Biochemist: The site on this HEAT repeat domain-containing protein from the Terrabacteria group mixes exposed hydrophobic side chains with histidines, glutamines and charged groups. A binder has to cover the greasy parts without leaving the polar ones short of partners.

The target sequence is: MDEKTMQRFEPLEGKDKALQMEAFLELKSEADKKVDWAYDMWDELVLWLTDKDNHRRSRGAQLLAGLAAHSDPEDRILDDFSALWQVTKDEKTVTARHSLQAIWKVALGGDEQRKLLLSHLEDRFKDDMQKHHTLVRYDIIVGLRELYIRTGDEGIKDAALSLIELEEDSKYKKKYRAAWK

The starting minibinder, 93 residues long, is: SAKERRKARARYWLSLLQLASPEEILEIAEELVDMYMDDRSPEEREDIIAAIVKAWGNATDPNDPEARALMIAFLVEYLGLTEEEAREVVDAM

This is the structural model for those sequences.
Amino acid sequence: MDEKTMQRFEPLEGKDKALQMEAFLELKSEADKKVDWAYDMWDELVLWLTDKDNHRRSRGAQLLAGLAAHSDPEDRILDDFSALWQVTKDEKTVTARHSLQAIWKVALGGDEQRKLLLSHLEDRFKDDMQKHHTLVRYDIIVGLRELYIRTGDEGIKDAALSLIELEEDSKYKKKYRAAWK
Amino acid sequence: SAKERRKARARYWLSLLQLASPEEILEIAEELVDMYMDDRSPEEREDIIAAIVKAWGNATDPNDPEARALMIAFLVEYLGLTEEEAREVVDAM
């Protein structure tokens, strides 16, 4: 691991929570682009996904999702996807929601990533026993919208519109449709 | 720039409010206070949490003018945005 990469992540280990958040948001923005440090940090970020600290679980999930989009030529995310997916179901609402809102980026990494992610999102949307059902559905629909914007893949649009039609409550169906304006 | 960093911070937290229940808003408020208000007394932290829950518990739709006003007030009061910056963030949602 080179010194530049260590310095990039060092502020996340400090004591000042607000400075940690500022540093994290910078890293998240960088991770959304193609970077050369993804694999230097990859194993550490995977360890964060099961850390006892929910902030590490959240940050690890969001950074890996971004890195998987453009910085994962070896398709390592396919091996680590199950751990990432578990963070979207985290006990802490903030952690679960932020990771679910980020995970659509995994589908940008390749056809296998797209198939894997879409099947998980569709199954999750249809699971009417899940906690926070309507909130989870909303985040899935917004993520599919972002994916459609980035790819132009009409299959994603068709899948999202079909999922929206499964919602029986007209109030929430209207909100999901509005996300697709 | 400092403006863009404040707006990014605001967007990061506002994404949690879409369809959040009162219970979820409480959890979000607790996280915000823990993250940004570590220098406040326990009593002040509880008062701020209660204020956030009260303001956002009524804000279920960002297109509702009252919900919009509450979101703007939150960004200004607790996340340090100017009123103009807060309007830009909320309107971009």

Structural biologist: All the structures and binding effects here come from computation, not measurement.

Biochemist: Is the binder mutant Ile28 to Tyr predicted to bind more strongly than the start?

Structural biologist: No, it is predicted to bind far more weakly. Ile28, in helix 2, only grazes target Val94. Tyrosine lies against target Thr93 and Val94 and hydrogen bonds to Arg97, but the binder's neighbouring Glu27 loses its packing and backbone bond with Thr93. The bulky ring may crowd this spot.

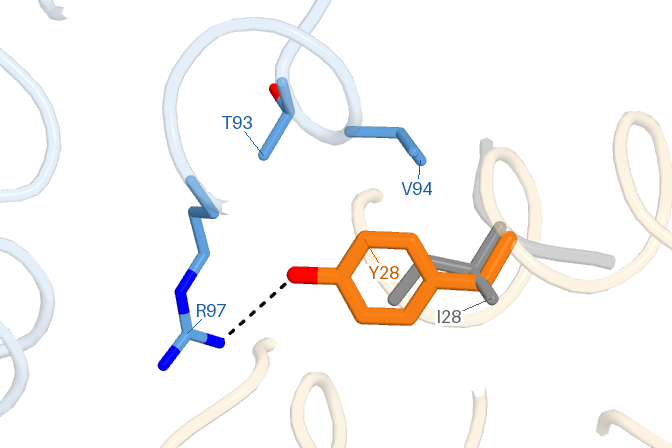
Ile28 to Tyr, with the old side chain gray, the new one orange, and target Thr93, Val94 and Arg97 blue. Only one of the repeated predictions is pictured each time, with dashes for its possible hydrogen bonds; the discussion ignores those that don't recur across predictions.

Biochemist: What is the effect of Gln18 to Leu with Glu27 to Arg?

Structural biologist: Negative, and strongly so in the prediction. In the loop, leucine keeps glutamine's backbone hydrogen bond to target Arg97 and its contact with Tyr138. In helix 2, glutamate rests against target Lys92 and Thr93 and hydrogen bonds to the latter, whereas arginine hardly reaches Thr93. The visible losses centre on position 27, but either mutation could contribute.

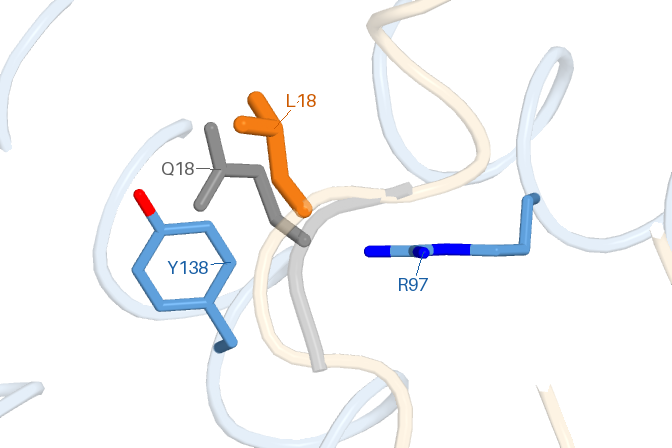
Gln18 to Leu beside target Arg97 and Tyr138.

Biochemist: Is Arg9 to Asn with Glu31 to Asn an upgrade over the current lead?

Structural biologist: No, it is a large predicted downgrade. Asn9, in helix 1, still touches target Leu25 but lacks arginine's salt bridge to Glu22. Asn31, in helix 2, meets target Val94 as glutamate does. Two long, charged side chains become short and neutral together, so their effects cannot be separated.

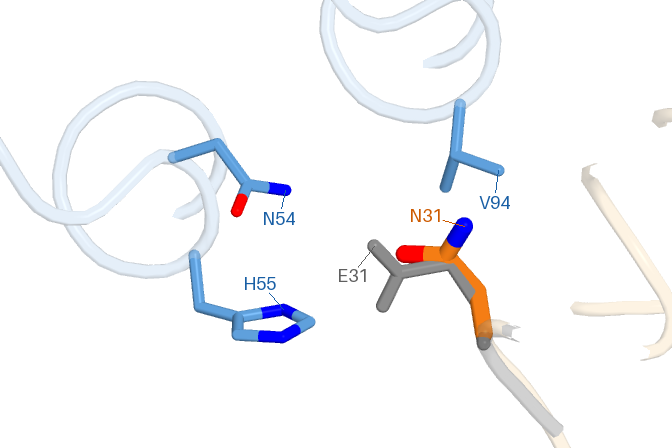
Glu31 to Asn near target Asn54, His55 and Val94.

Biochemist: Should Glu27 to Asp go into affinity maturation?

Structural biologist: It is optional, since predicted binding is about the same, and the start remains the current lead. The shorter acid has no lasting contact with the target, while binder Ile28 settles against target Thr93 and Val94. Glutamate's hydrogen bonds to Thr93 therefore seem dispensable, or readily compensated.

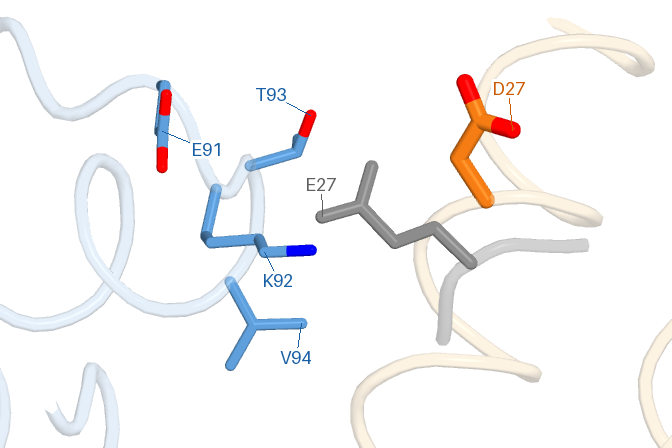
Glu27 to Asp near target Glu91, Lys92, Thr93 and Val94.

Biochemist: Is Glu27 to Tyr expected to tighten binding?

Structural biologist: No, it is expected to weaken it. Tyrosine exchanges the contacts with target Lys92 and Thr93 for one with Val94. Aspartate gives up those same contacts harmlessly, so the ring's bulk or the missing charge is a likelier cause.

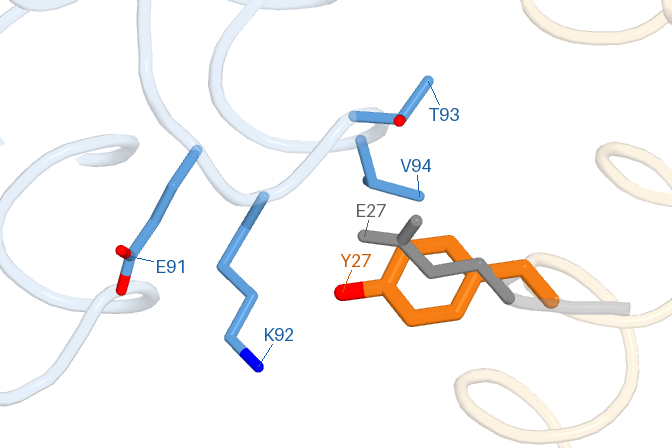
Glu27 to Tyr near target Glu91, Lys92, Thr93 and Val94.

Biochemist: What is the effect of Tyr12 to Lys with Leu16 to His?

Structural biologist: Negative, by prediction. Both sit in helix 1. Tyr12 nestles among target Met21, Phe24, Leu25, Gln62 and His98, hydrogen bonding to the last two. Lysine retains a bond to Gln62 and touches His98, but abandons the hydrophobic group and brings its charge near target Lys28. His16 keeps leucine's contacts with target Val94, Arg97 and His98 and adds a hydrogen bond to His98. The binder also shifts position. I suspect the lost ring, though the pair does not isolate it.

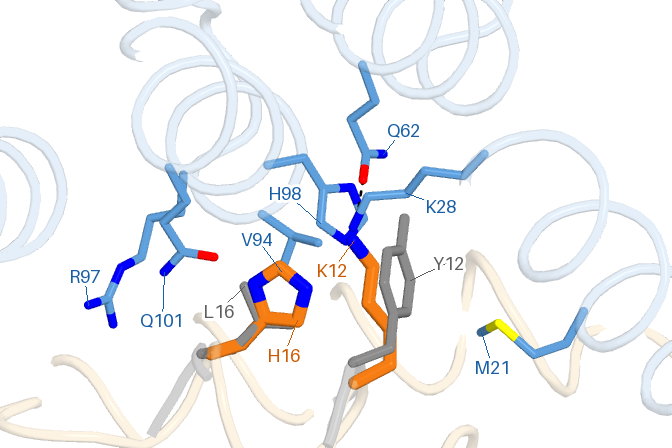
Tyr12 to Lys and Leu16 to His among target Met21, Lys28, Gln62, Val94, Arg97 and His98.

Biochemist: Would Glu27 to Pro be an upgrade?

Structural biologist: No, it is a computed downgrade. Proline loses the contacts with target Lys92 and Thr93, and binder Arg9 loses its salt bridge to target Glu22. Unlike aspartate, proline has neither a charge nor a backbone amide hydrogen, and it may distort helix 2.

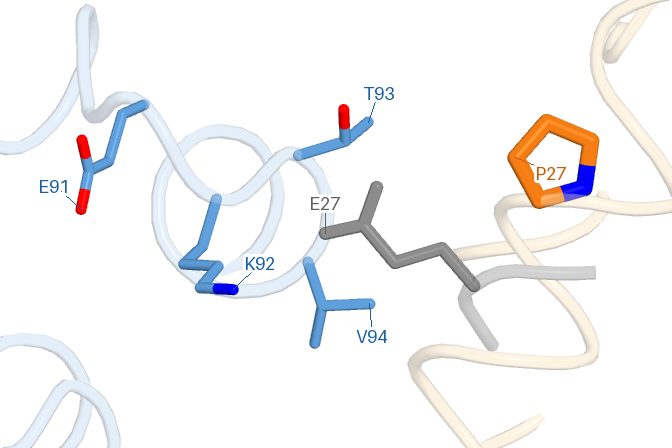
Glu27 to Pro near target Glu91, Lys92, Thr93 and Val94.

Biochemist: Should Ser15 to Arg with Lys54 to Ser be taken forward?

Structural biologist: No, the pair is predicted to undermine binding badly. Ser15, in helix 1, makes both side-chain and backbone hydrogen bonds to target Gln101, and arginine keeps only the backbone one. Binder position 54, in helix 3, has no stable target contact either way. That points toward Arg15, although an effect of Ser54 on the fold cannot be excluded.

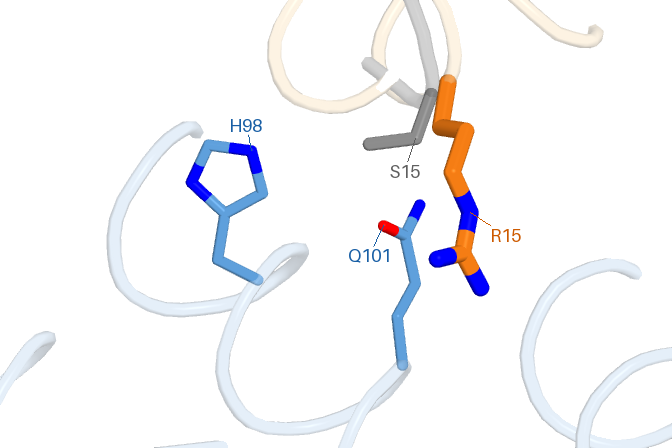
Ser15 to Arg beside target His98 and Gln101.

Biochemist: Does the Ser15 to His mutant bind more strongly in the model?

Structural biologist: No, its modelled binding is weaker. Histidine only brushes target Arg97 and Gln101, and both hydrogen bonds to Gln101 disappear. The rigid ring may fit poorly where a small hydroxyl sits close to the target.

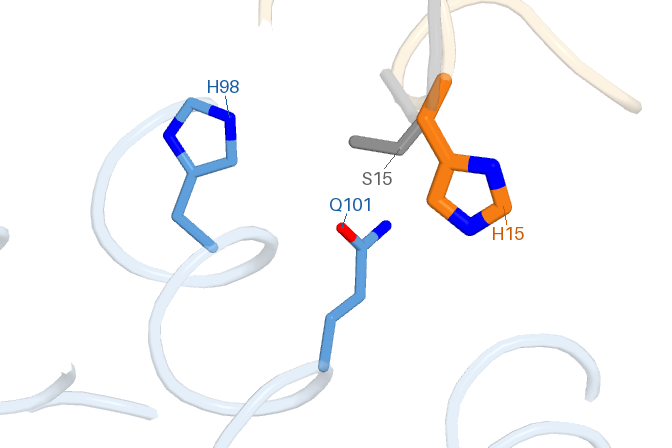
Ser15 to His beside target His98 and Gln101.

Biochemist: And the effect of Asp47 to Ser?

Structural biologist: Neutral, as computed, so the current lead stays. This position is in helix 3, and neither side chain engages the target, which probably explains the indifference.

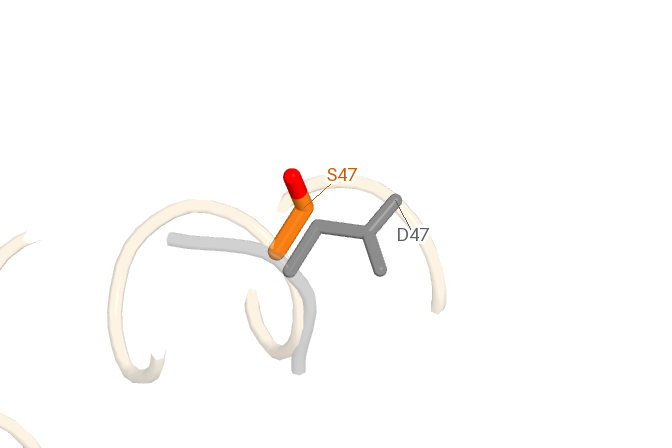
Asp47 to Ser, with no target residue close enough to be drawn.

Biochemist: Is Tyr12 to Thr with Met35 to Glu a step up?

Structural biologist: No, it is a predicted step down. Of tyrosine's broad network, threonine retains just a faint touch on target His98. In helix 2, Met35 lies against target Lys17 and Met21, whereas glutamate hydrogen bonds to His55, and the binder shifts. Both mutations remove nonpolar surface from target Met21, so both are plausible causes.

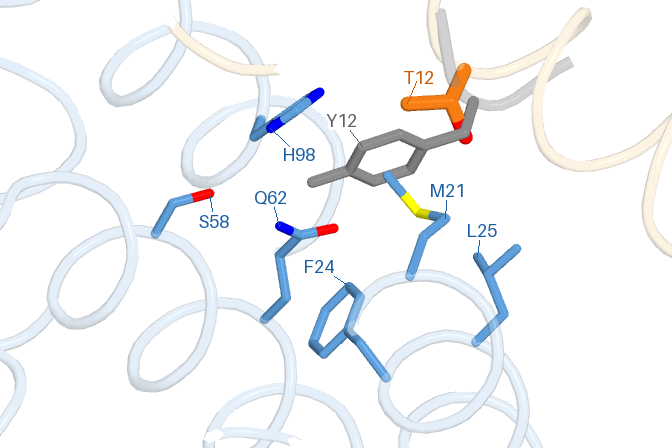
Tyr12 to Thr among target Met21, Phe24, Leu25, Ser58, Gln62 and His98.

Biochemist: Does Glu31 to Arg belong in affinity maturation?

Structural biologist: No, it is expected to hurt binding severely. Arginine keeps the contact with target Val94 and adds packing and a hydrogen bond with His55, so the contacts do not explain the result. Charge reversal might, since the site carries several basic residues.

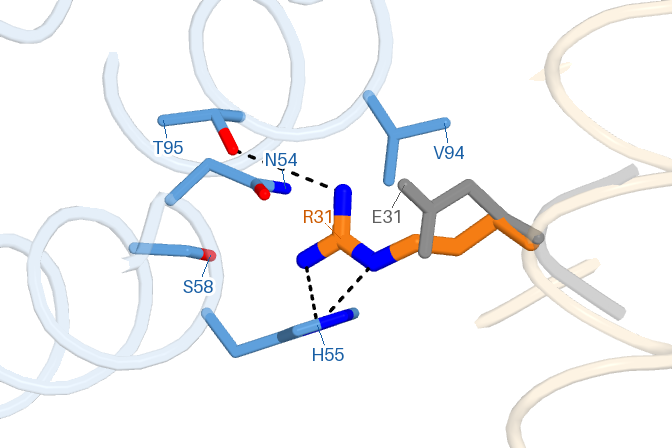
Glu31 to Arg near target Asn54, His55, Ser58, Val94 and Thr95.

Biochemist: Is the Arg9 to Met mutant predicted to bind more strongly?

Structural biologist: Yes, predicted binding improves, and this mutant becomes the current lead. Methionine gives up the salt bridge to target Glu22 but covers Met21 as well as Leu25. An exposed salt bridge competes with water, so burying this hydrophobic patch may be worth more. Helix 2 adjusts too, with binder Glu27 gaining a hydrogen bond to target His132.

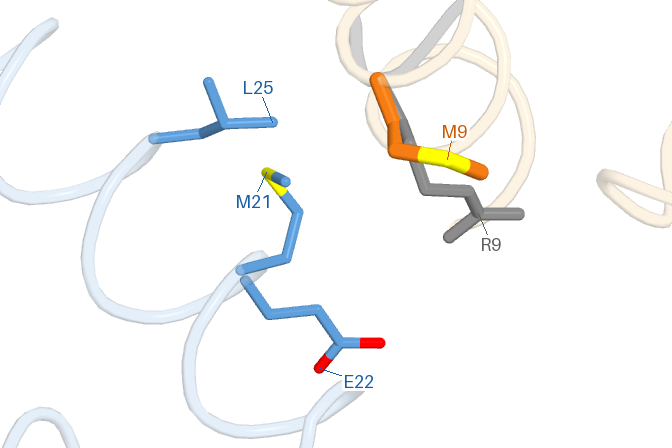
Arg9 to Met beside target Met21, Glu22 and Leu25.

Biochemist: On that lead, what is the effect of Met35 to Arg?

Structural biologist: Strongly negative in the prediction. In the current lead, Met35 leans on target His55 and makes a backbone hydrogen bond with it. Arginine also touches and bonds to His55, but binder Tyr36 loses that histidine, and binder Leu32 loses target Val94. A charged group here may unsettle the surrounding packing.

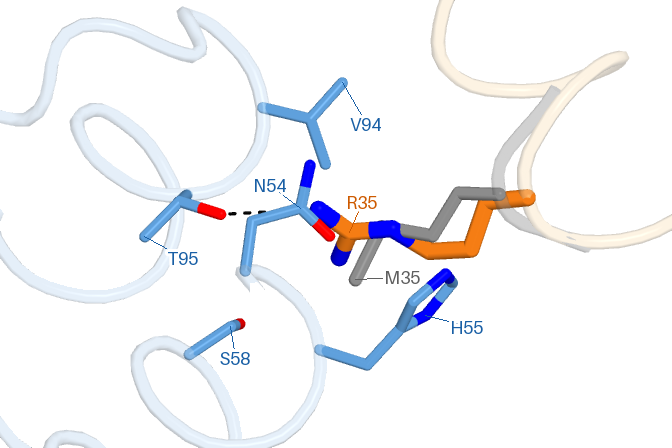
Met35 to Arg near target Asn54, His55, Ser58, Val94 and Thr95.

Biochemist: Is Met9 to Ile with Glu27 to His an upgrade over the current lead?

Structural biologist: Yes, it is a predicted upgrade, and both mutations are carried forward. Isoleucine covers target Met21 and Leu25 as methionine does. Histidine keeps a hydrogen bond to target Thr93 and drops the one to His132. No new contact explains the gain. The less flexible isoleucine might cost less to immobilise, but neither mutation can be credited alone.

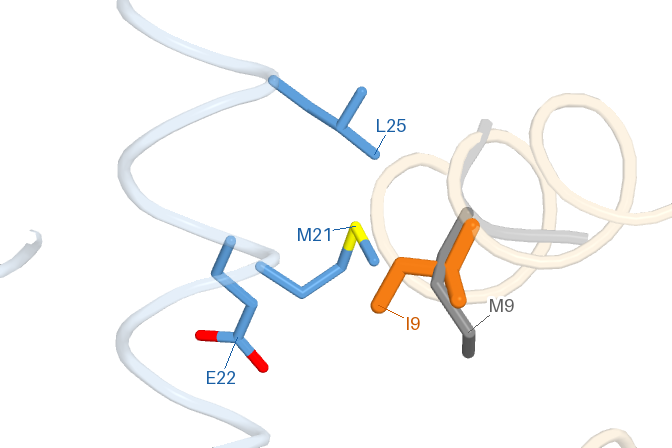
Met9 to Ile beside target Met21, Glu22 and Leu25.

Biochemist: Should Trp13 to Tyr go into affinity maturation?

Structural biologist: Yes, it is computed to boost binding and joins the current lead. Tryptophan, in helix 1, only skims target Met21, whereas tyrosine rests against it. Binder Met35 also gains a backbone hydrogen bond with target Lys17. The smaller ring probably fits better beside the patch that binder Ile9 and Tyr12 already cover.

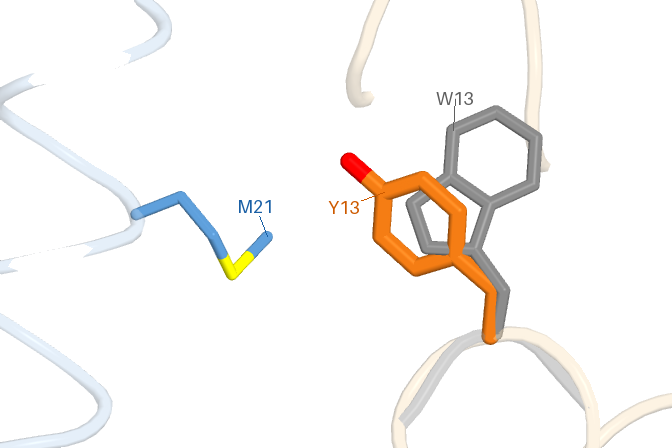
Trp13 to Tyr beside target Met21.

Biochemist: Is Ser15 to Glu with Leu32 to Met predicted to strengthen binding?

Structural biologist: No, predicted binding is comparable, and neither is kept. Glutamate preserves the backbone bond to target Gln101 but loses serine's side-chain bonds to His98 and Gln101. Position 32, in helix 2, stays at the fringe of target Val94. Unless methionine compensates, serine's hydroxyl is not essential in this background.

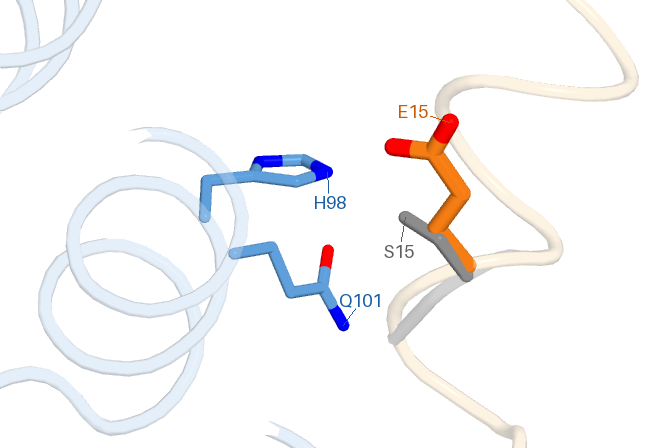
Ser15 to Glu beside target His98 and Gln101.

Biochemist: Which design ranks best overall?

Structural biologist: The one combining Arg9 to Ile, Trp13 to Tyr and Glu27 to His. It is predicted to bind far better than the start, and its interface is modelled with confidence.

Its sequence is: SAKERRKAIARYYLSLLQLASPEEILHIAEELVDMYMDDRSPEEREDIIAAIVKAWGNATDPNDPEARALMIAFLVEYLGLTEEEAREVVDAM

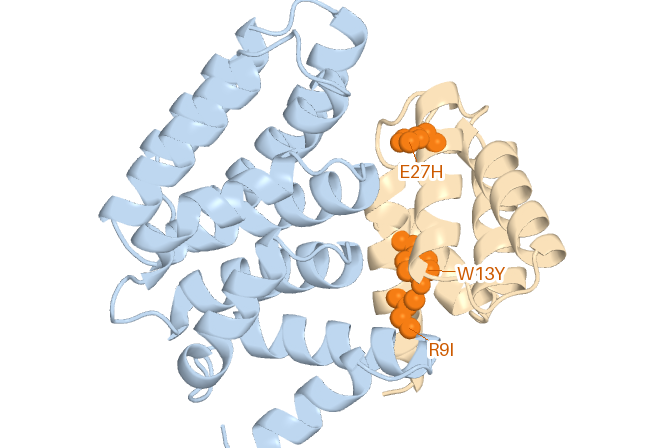
The final complex, with the target pale blue, the binder pale orange and the side chains that differ from the start as orange spheres.

Biochemist: So what does this target want from a binder?

Structural biologist: The predictions favor hydrophobic cover for target Met21 and Leu25 from helix 1: isoleucine or methionine at position 9, tyrosine at 13, and Tyr12, which also hydrogen bonds to target Gln62 and His98. In the best design, binder Leu16 sits on target Val94, Arg97 and His98, Ser15 bonds to Gln101, and the loop's Gln18 and Leu19 reach target Tyr138.

Along helix 2, they favor keeping Ile28 and Glu31 by target Thr93 and Val94, and Met35 by His55. Binder position 27 tolerates aspartate, and histidine does well there alongside Ile9. The predictions argue against tyrosine at 27 or 28, proline at 27, histidine at 15, and arginine at 31 or 35. Replacing Tyr12 or putting arginine at 15 or 27 also looks unfavorable, though that evidence comes only from paired mutations. An extra hydrogen bond is no guarantee here, since several mutants that gain one are predicted to bind much more weakly.